Student: The target is a monooxygenase: MYGLTVRWSLADAPADVEEQLRNYVHDTSLARFTGMPGLRFKTWRMRPGEWFEGTYVFATARARDDFAADFAAKAADSPGSRIIGAPPAHQETFEVVAVAEGGEGFSAGPGPALAPSDDHEH

The starting nanobody, numbered sequentially along its chain, is: QVQLVESGGSLVQPGGSLRLSCAASGRTSSLYEMGWFRQAPGKEREFVAAIRLSGGKTNYADSAKGRFTLSRDNTKNTVYLQMNSLKPDDTAVYYCAAKGLENYDTSLDAFDYWGQGTQVTVSS

Modelled complex:
Amino acid sequence: MYGLTVRWSLADAPADVEEQLRNYVHDTSLARFTGMPGLRFKTWRMRPGEWFEGTYVFATARARDDFAADFAAKAADSPGSRIIGAPPAHQETFEVVAVAEGGEGFSAGPGPALAPSDDHEH
Amino acid sequence: QVQLVESGGSLVQPGGSLRLSCAASGRTSSLYEMGWFRQAPGKEREFVAAIRLSGGKTNYADSAKGRFTLSRDNTKNTVYLQMNSLKPDDTAVYYCAAKGLENYDTSLDAFDYWGQGTQVTVSS
């Protein structure tokens, strides 16, 4: 499997950036990547005040490389960059040597199973 | 998915002031920028002012600089246009507009959502 990570610094970001990122991820970005062809899974990760990151695992090198090239061409105007006020600090490709599913299994975001919030209600 | 509702348009005398409001509802967390455009009779719609919903950076047309101030509430769902020192040339329908985070078109009028407009008339 074929990995991509994109990381932004939050050091100089607006004071409310973490809330804006959580809202954007939950209301919009989660749905965009759910069921995306060529993608195995994505995690959005954050250490408040320090960094925000998207980590992608693709099924093929071509799917990863095509996504990475398209993202790089548009990086400064990407939603993450627009919320944070800066382009990504790092964009890295890597090999995914293995993925193990633990005893609790994988769980998609709250939308697919339970909540009307898939429709992004207020 | 986003609805915009303007208010505050009125008849005022030259030199007067007005405050326009635009309330956004729906999927507002997907918005990057909100702003105001205006269209006078027989003229093309023109940019007035815009504010980034993250960080609050503003941009003003030359005709608005020094007279108009764009601001937002703490929830970022409402923007205000404070218009001072109004002139007859400011007479127009004022439209609220919003641009989504995933809209990569950088053109000045490439906004995704539009309100119905509010009439501002400056006349003695």

Tutor: All structures and binding effects here are computed predictions, not experimental findings.

Student: The first trial changes the binder with Arg27Met and Tyr104Phe. Arg27 hydrogen-bonds to the backbone of target Asp27, and Tyr104 rests against target Lys74, Asp77 and Ser78. Does the variant bind less or more avidly than our template, the starting design?

Tutor: Less avidly, by prediction. No reliable binding arrangement emerges, so the contacts cannot show which change is responsible.

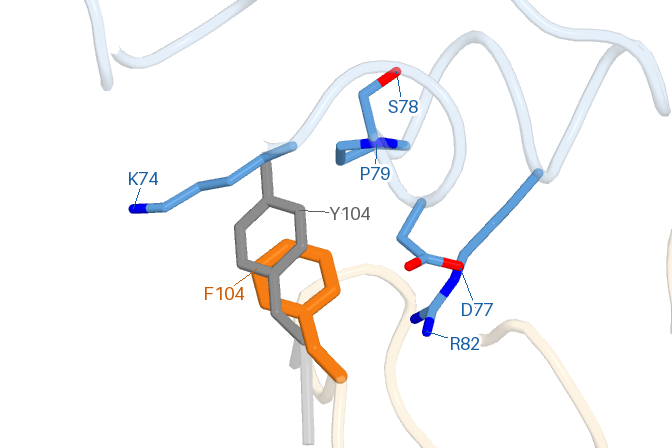
Tyr104Phe near target Lys74, Asp77 and Ser78, with the old side chain gray, the new one orange and target residues blue. In every panel, a dashed line is a polar contact in that particular model; the discussion ignores those that don't recur across predictions.

Student: Binder Ser30 grazes target Thr28, and Asn103 makes a backbone hydrogen bond with target Arg82. Do Ser30Gly and Asn103Ser damage the interface?

Tutor: Yes, predicted binding suffers, and the binder's placement is uncertain. Glycine adds flexibility and serine shortens a side chain, so either loop might lose support.

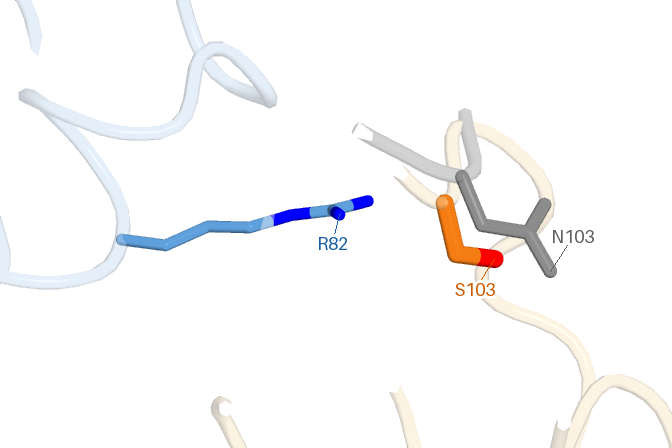
Asn103Ser beside target Arg82.

Student: Tyr32 lies against target Arg82, while Leu101 contacts target Tyr24, Pro79 and Ile83 and makes a backbone hydrogen bond with Arg82. Is Tyr32Pro with Leu101Trp an improvement or a regression?

Tutor: A predicted regression, without a dependable structure. Proline may distort the first binding loop, CDR1, or tryptophan may be too bulky for leucine's place.

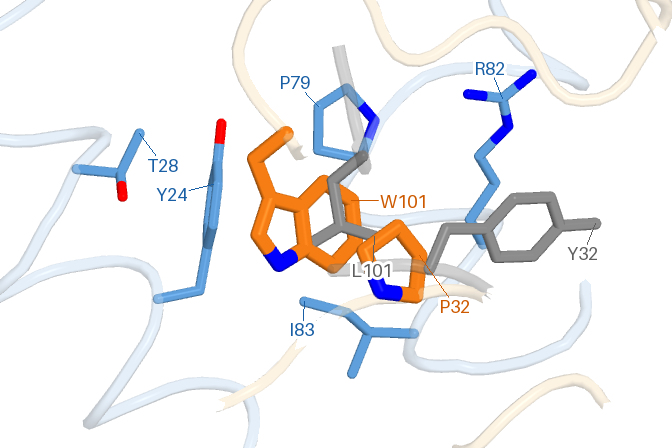
Leu101Trp and Tyr32Pro, overlaid on the earlier design's pose, near target Tyr24, Pro79, Arg82 and Ile83.

Student: Arg27Asn and Ser30Thr alter the residues that bond to target Asp27 and brush target Thr28, respectively. How does this variant stack up against the template?

Tutor: Behind it in predicted binding. Asparagine may lack arginine's reach, though the complex is too uncertain to tell.

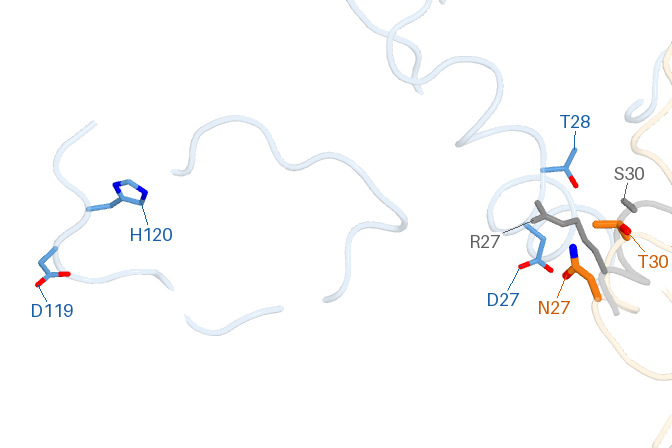
Arg27Asn and Ser30Thr near target Asp27 and Thr28.

Student: Gly26 has no consistent target contact, and Tyr32 leans on target Arg82. Would Gly26Asn with Tyr32Met bind better or worse?

Tutor: Worse than the template, the predictions say, with no settled placement. The loop may need glycine's flexibility, or target Arg82 may prefer a flat ring beside it.

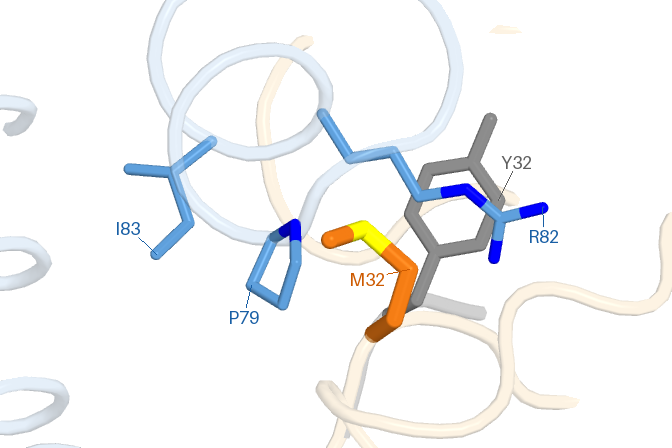
Tyr32Met near target Pro79, Arg82 and Ile83.

Student: Tyr32Phe and Asn103Ser both replace residues that meet target Arg82. Is binding less or more avid?

Tutor: It is expected to be less avid, and the new contacts are unclear. Asn103Ser recurs in losing pairs, which casts suspicion on it without isolating it.

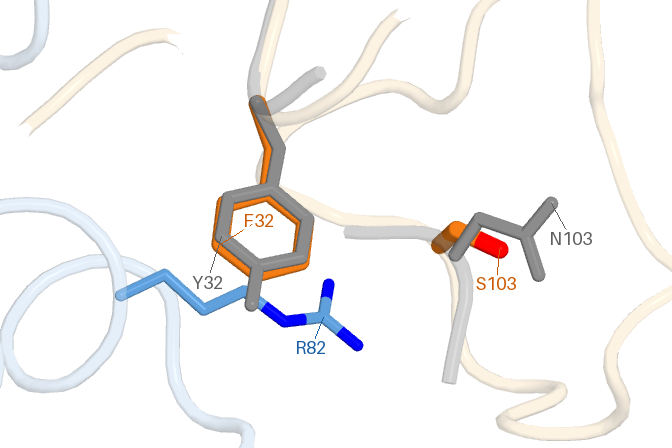
Tyr32Phe and Asn103Ser around target Arg82.

Student: Now Tyr32Phe comes with Gly55Val. Tyr32 sits against target Arg82, and Gly55, in CDR2, just reaches target Pro14. Does this pair harm the interface?

Tutor: No, predicted binding benefits greatly, and this becomes the template. Phe32 keeps the Arg82 contact without a hydroxyl. Val55 lightly touches target Pro14, Arg82, Ile83, Ile84 and Gly85. It may cover this largely nonpolar patch or stiffen its loop, although the gain belongs to the pair.

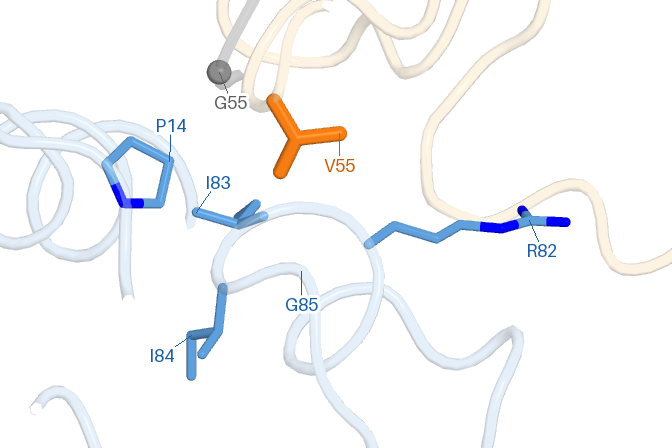
Gly55Val near target Pro14 and Arg82 through Gly85.

Student: Val55Gly removes the side chain at that patch, and Thr106Val replaces a residue skimming target Asp77. Is that an improvement or a regression?

Tutor: A large computed regression. Gly55 reaches only target Pro14, Val106 grazes target Asp77 and Arg82, and binder Arg27 loses its packing against target Asp27. This fits a useful role for Val55, but Thr106Val could also hurt.

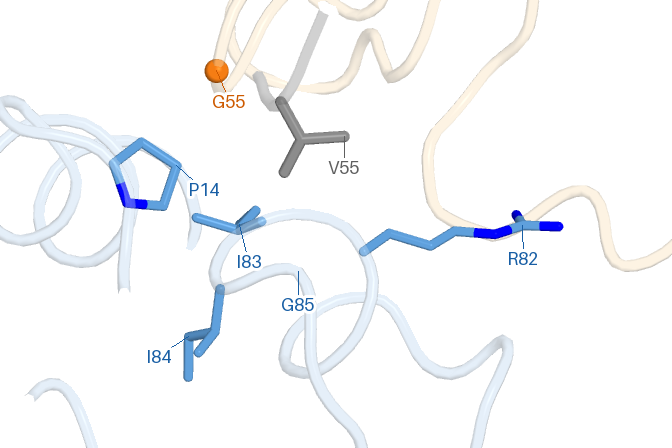
Val55Gly near target Pro14, Ile83 and Ile84.

Student: Ser54 hydrogen-bonds to target Gln20 and the backbone of target Ile83, and Val55 brushes the neighboring patch. How does Ser54Val with Val55Gly compare with the template?

Tutor: Far behind it in the predictions, with no trustworthy arrangement. Valine has no hydroxyl to make serine's bonds, so the pair probably sacrifices both those and Val55's contacts.

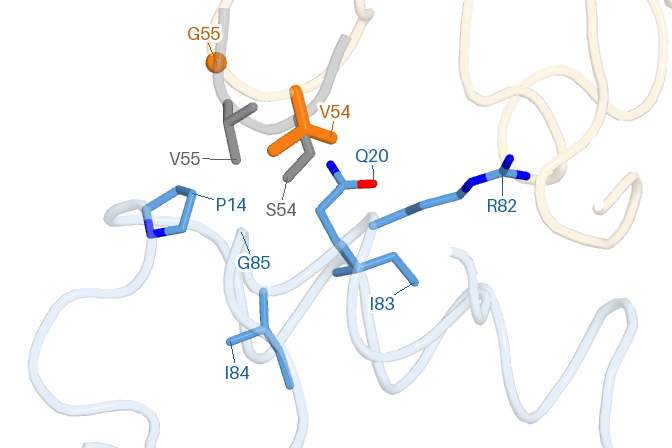
Ser54Val and Val55Gly near target Pro14, Gln20 and Ile83.

Student: Arg27 lies against target Asp27 and bonds to its backbone, while Leu108 makes no lasting target contact. Would Arg27Met with Leu108Arg bind better or worse?

Tutor: Better, as modelled, and both changes join the template. Met27 still rests on target Asp27, without the hydrogen bond, and Arg108 finds no stable partner on the target. The contacts do not explain the gain. Arg27Met also appears in an earlier losing pair, so its benefit alone is unknown.

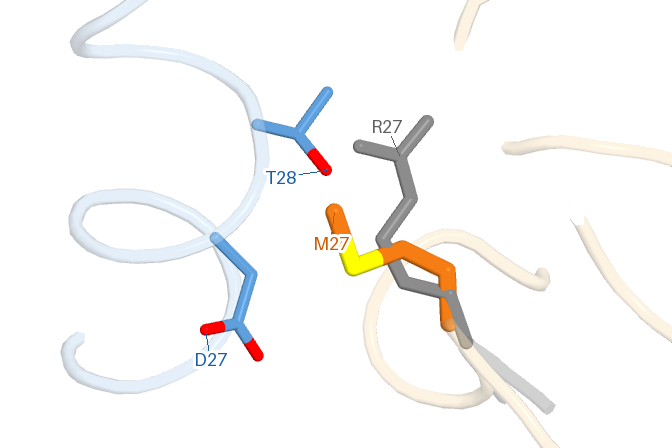
Arg27Met beside target Asp27 and Thr28.

Student: Binder Phe32 contacts target Arg82. Glu102 touches and hydrogen-bonds to target Tyr24, and forms a salt bridge with target Arg32. Do Phe32Ser and Glu102Asp make binding less or more avid?

Tutor: Much less avid, by prediction, and the binder cannot be placed reliably. Serine gives up the ring, and aspartate keeps the charge but may be too short to reach both partners.

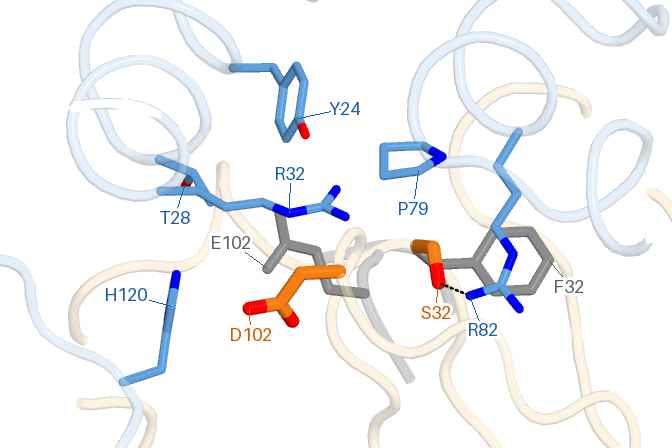
Glu102Asp and Phe32Ser near target Tyr24, Arg32 and Arg82.

Student: Leu101 nestles among target Tyr24, Pro79, Arg82 and Ile83, while Thr106 brushes target Asp77 and Arg82. Do Leu101Ile and Thr106Val damage the interface?

Tutor: Yes, predicted binding suffers badly. Ile101 keeps the backbone bond to Arg82 and most of the packing but loses Ile83, and Val106 grazes only Asp77. Branching nearer the backbone may fit this site poorly, though Thr106Val is again part of a large loss.

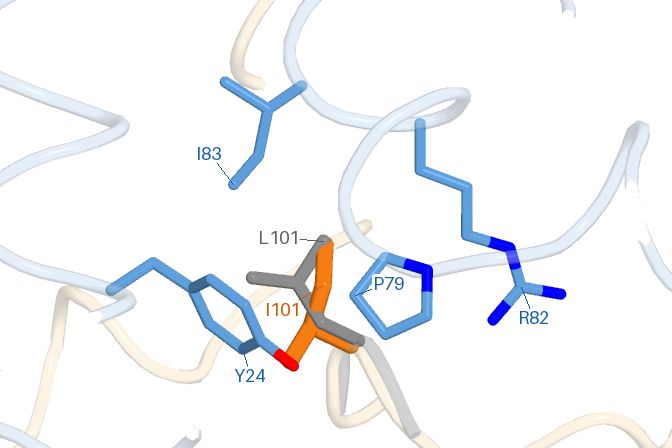
Leu101Ile among target Tyr24, Pro79, Arg82 and Ile83.

Student: Ser54Leu replaces the serine bonded to target Gln20 and Ile83, and Leu101Val shortens the leucine beside target Tyr24, Pro79, Arg82 and Ile83. Is this an improvement or a regression?

Tutor: A steep predicted regression, with no convincing bound structure. Leucine cannot supply serine's hydroxyl, and valine may leave the nonpolar site underfilled.

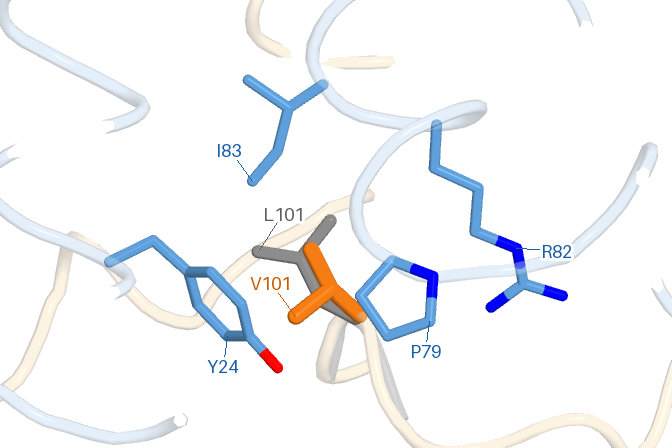
Leu101Val among target Tyr24, Pro79, Arg82 and Ile83.

Student: How does Ser54Leu with Asn103Gln stack up, given Ser54's bonds to target Gln20 and Ile83 and Asn103's backbone bond with target Arg82?

Tutor: Far behind the template in computed binding, with the geometry unresolved. Each Ser54 replacement accompanies a large loss, suggesting that a small polar side chain matters there, although none is tried alone.

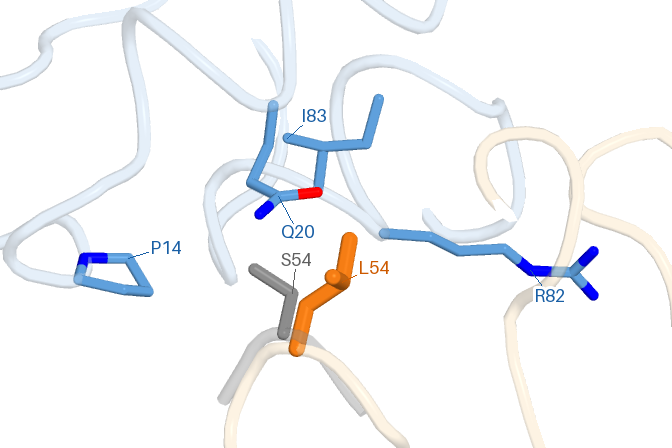
Ser54Leu near target Gln20 and Ile83.

Student: Tyr104 lies along target Lys74, Asp77 and Ser78, and Thr106 skims target Asp77 and Arg82. Would Tyr104Arg with Thr106Ala bind better or worse?

Tutor: Far worse, according to the predictions. Arg104 still touches Asp77 but brings its positive charge close to target Arg32 and Lys74, while Ala106 has no regular target contact. Repulsion and lost ring packing are plausible causes.

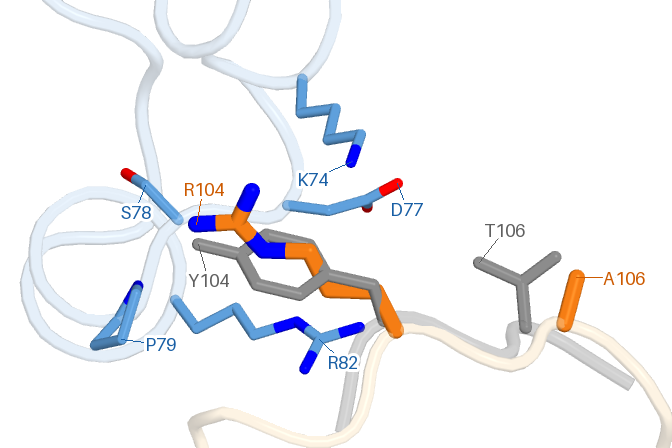
Tyr104Arg and Thr106Ala near target Lys74, Asp77, Ser78 and Arg82.

Student: Which design is best overall?

Tutor: The one carrying Arg27Met, Tyr32Phe, Gly55Val and Leu108Arg. It is predicted to bind far better than the start, with moderate confidence in its interface. Its sequence is: QVQLVESGGSLVQPGGSLRLSCAASGMTSSLFEMGWFRQAPGKEREFVAAIRLSVGKTNYADSAKGRFTLSRDNTKNTVYLQMNSLKPDDTAVYYCAAKGLENYDTSRDAFDYWGQGTQVTVSS

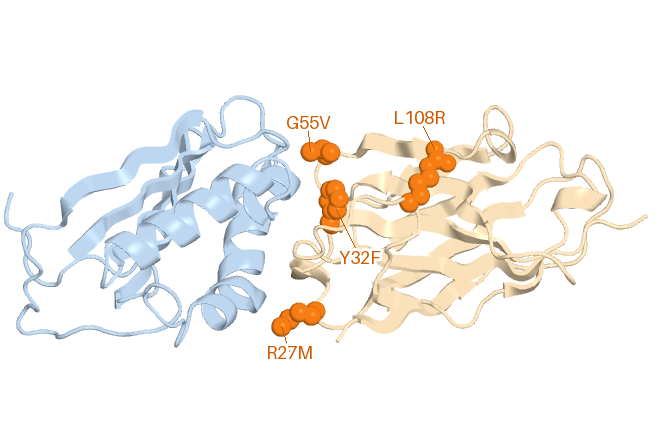
The final complex, with the target pale blue, the binder pale orange and side chains that differ from the start as orange spheres.

Student: What does this target want from a binder?

Tutor: In CDR3, the predictions favor Leu101 against target Tyr24, Pro79, Arg82 and Ile83, and the long, acidic Glu102 reaching target Tyr24 and Arg32. Asn103 adds a backbone bond with target Arg82, and the ring of Tyr104 covers target Lys74, Asp77 and Ser78.

In CDR2, they favor small, polar Ser54 for target Gln20 and Ile83, beside nonpolar Val55, which settles against target Pro14 in the final design. In CDR1, aromatic Phe32 meets target Arg82 and Met27 meets target Asp27. Binder Ser29 also hydrogen-bonds to that aspartate, and framework Lys76 forms a salt bridge with target Asp16, though neither is varied.

Because the changes come in pairs, these individual preferences are inferences. With that caution, the predictions argue against greasy replacements at binder position 54, glycine at 55, a nonaromatic residue at 32, a different size or branching at 101, a shorter acid at 102, positive charge at 104, and replacing Asn103 or Thr106.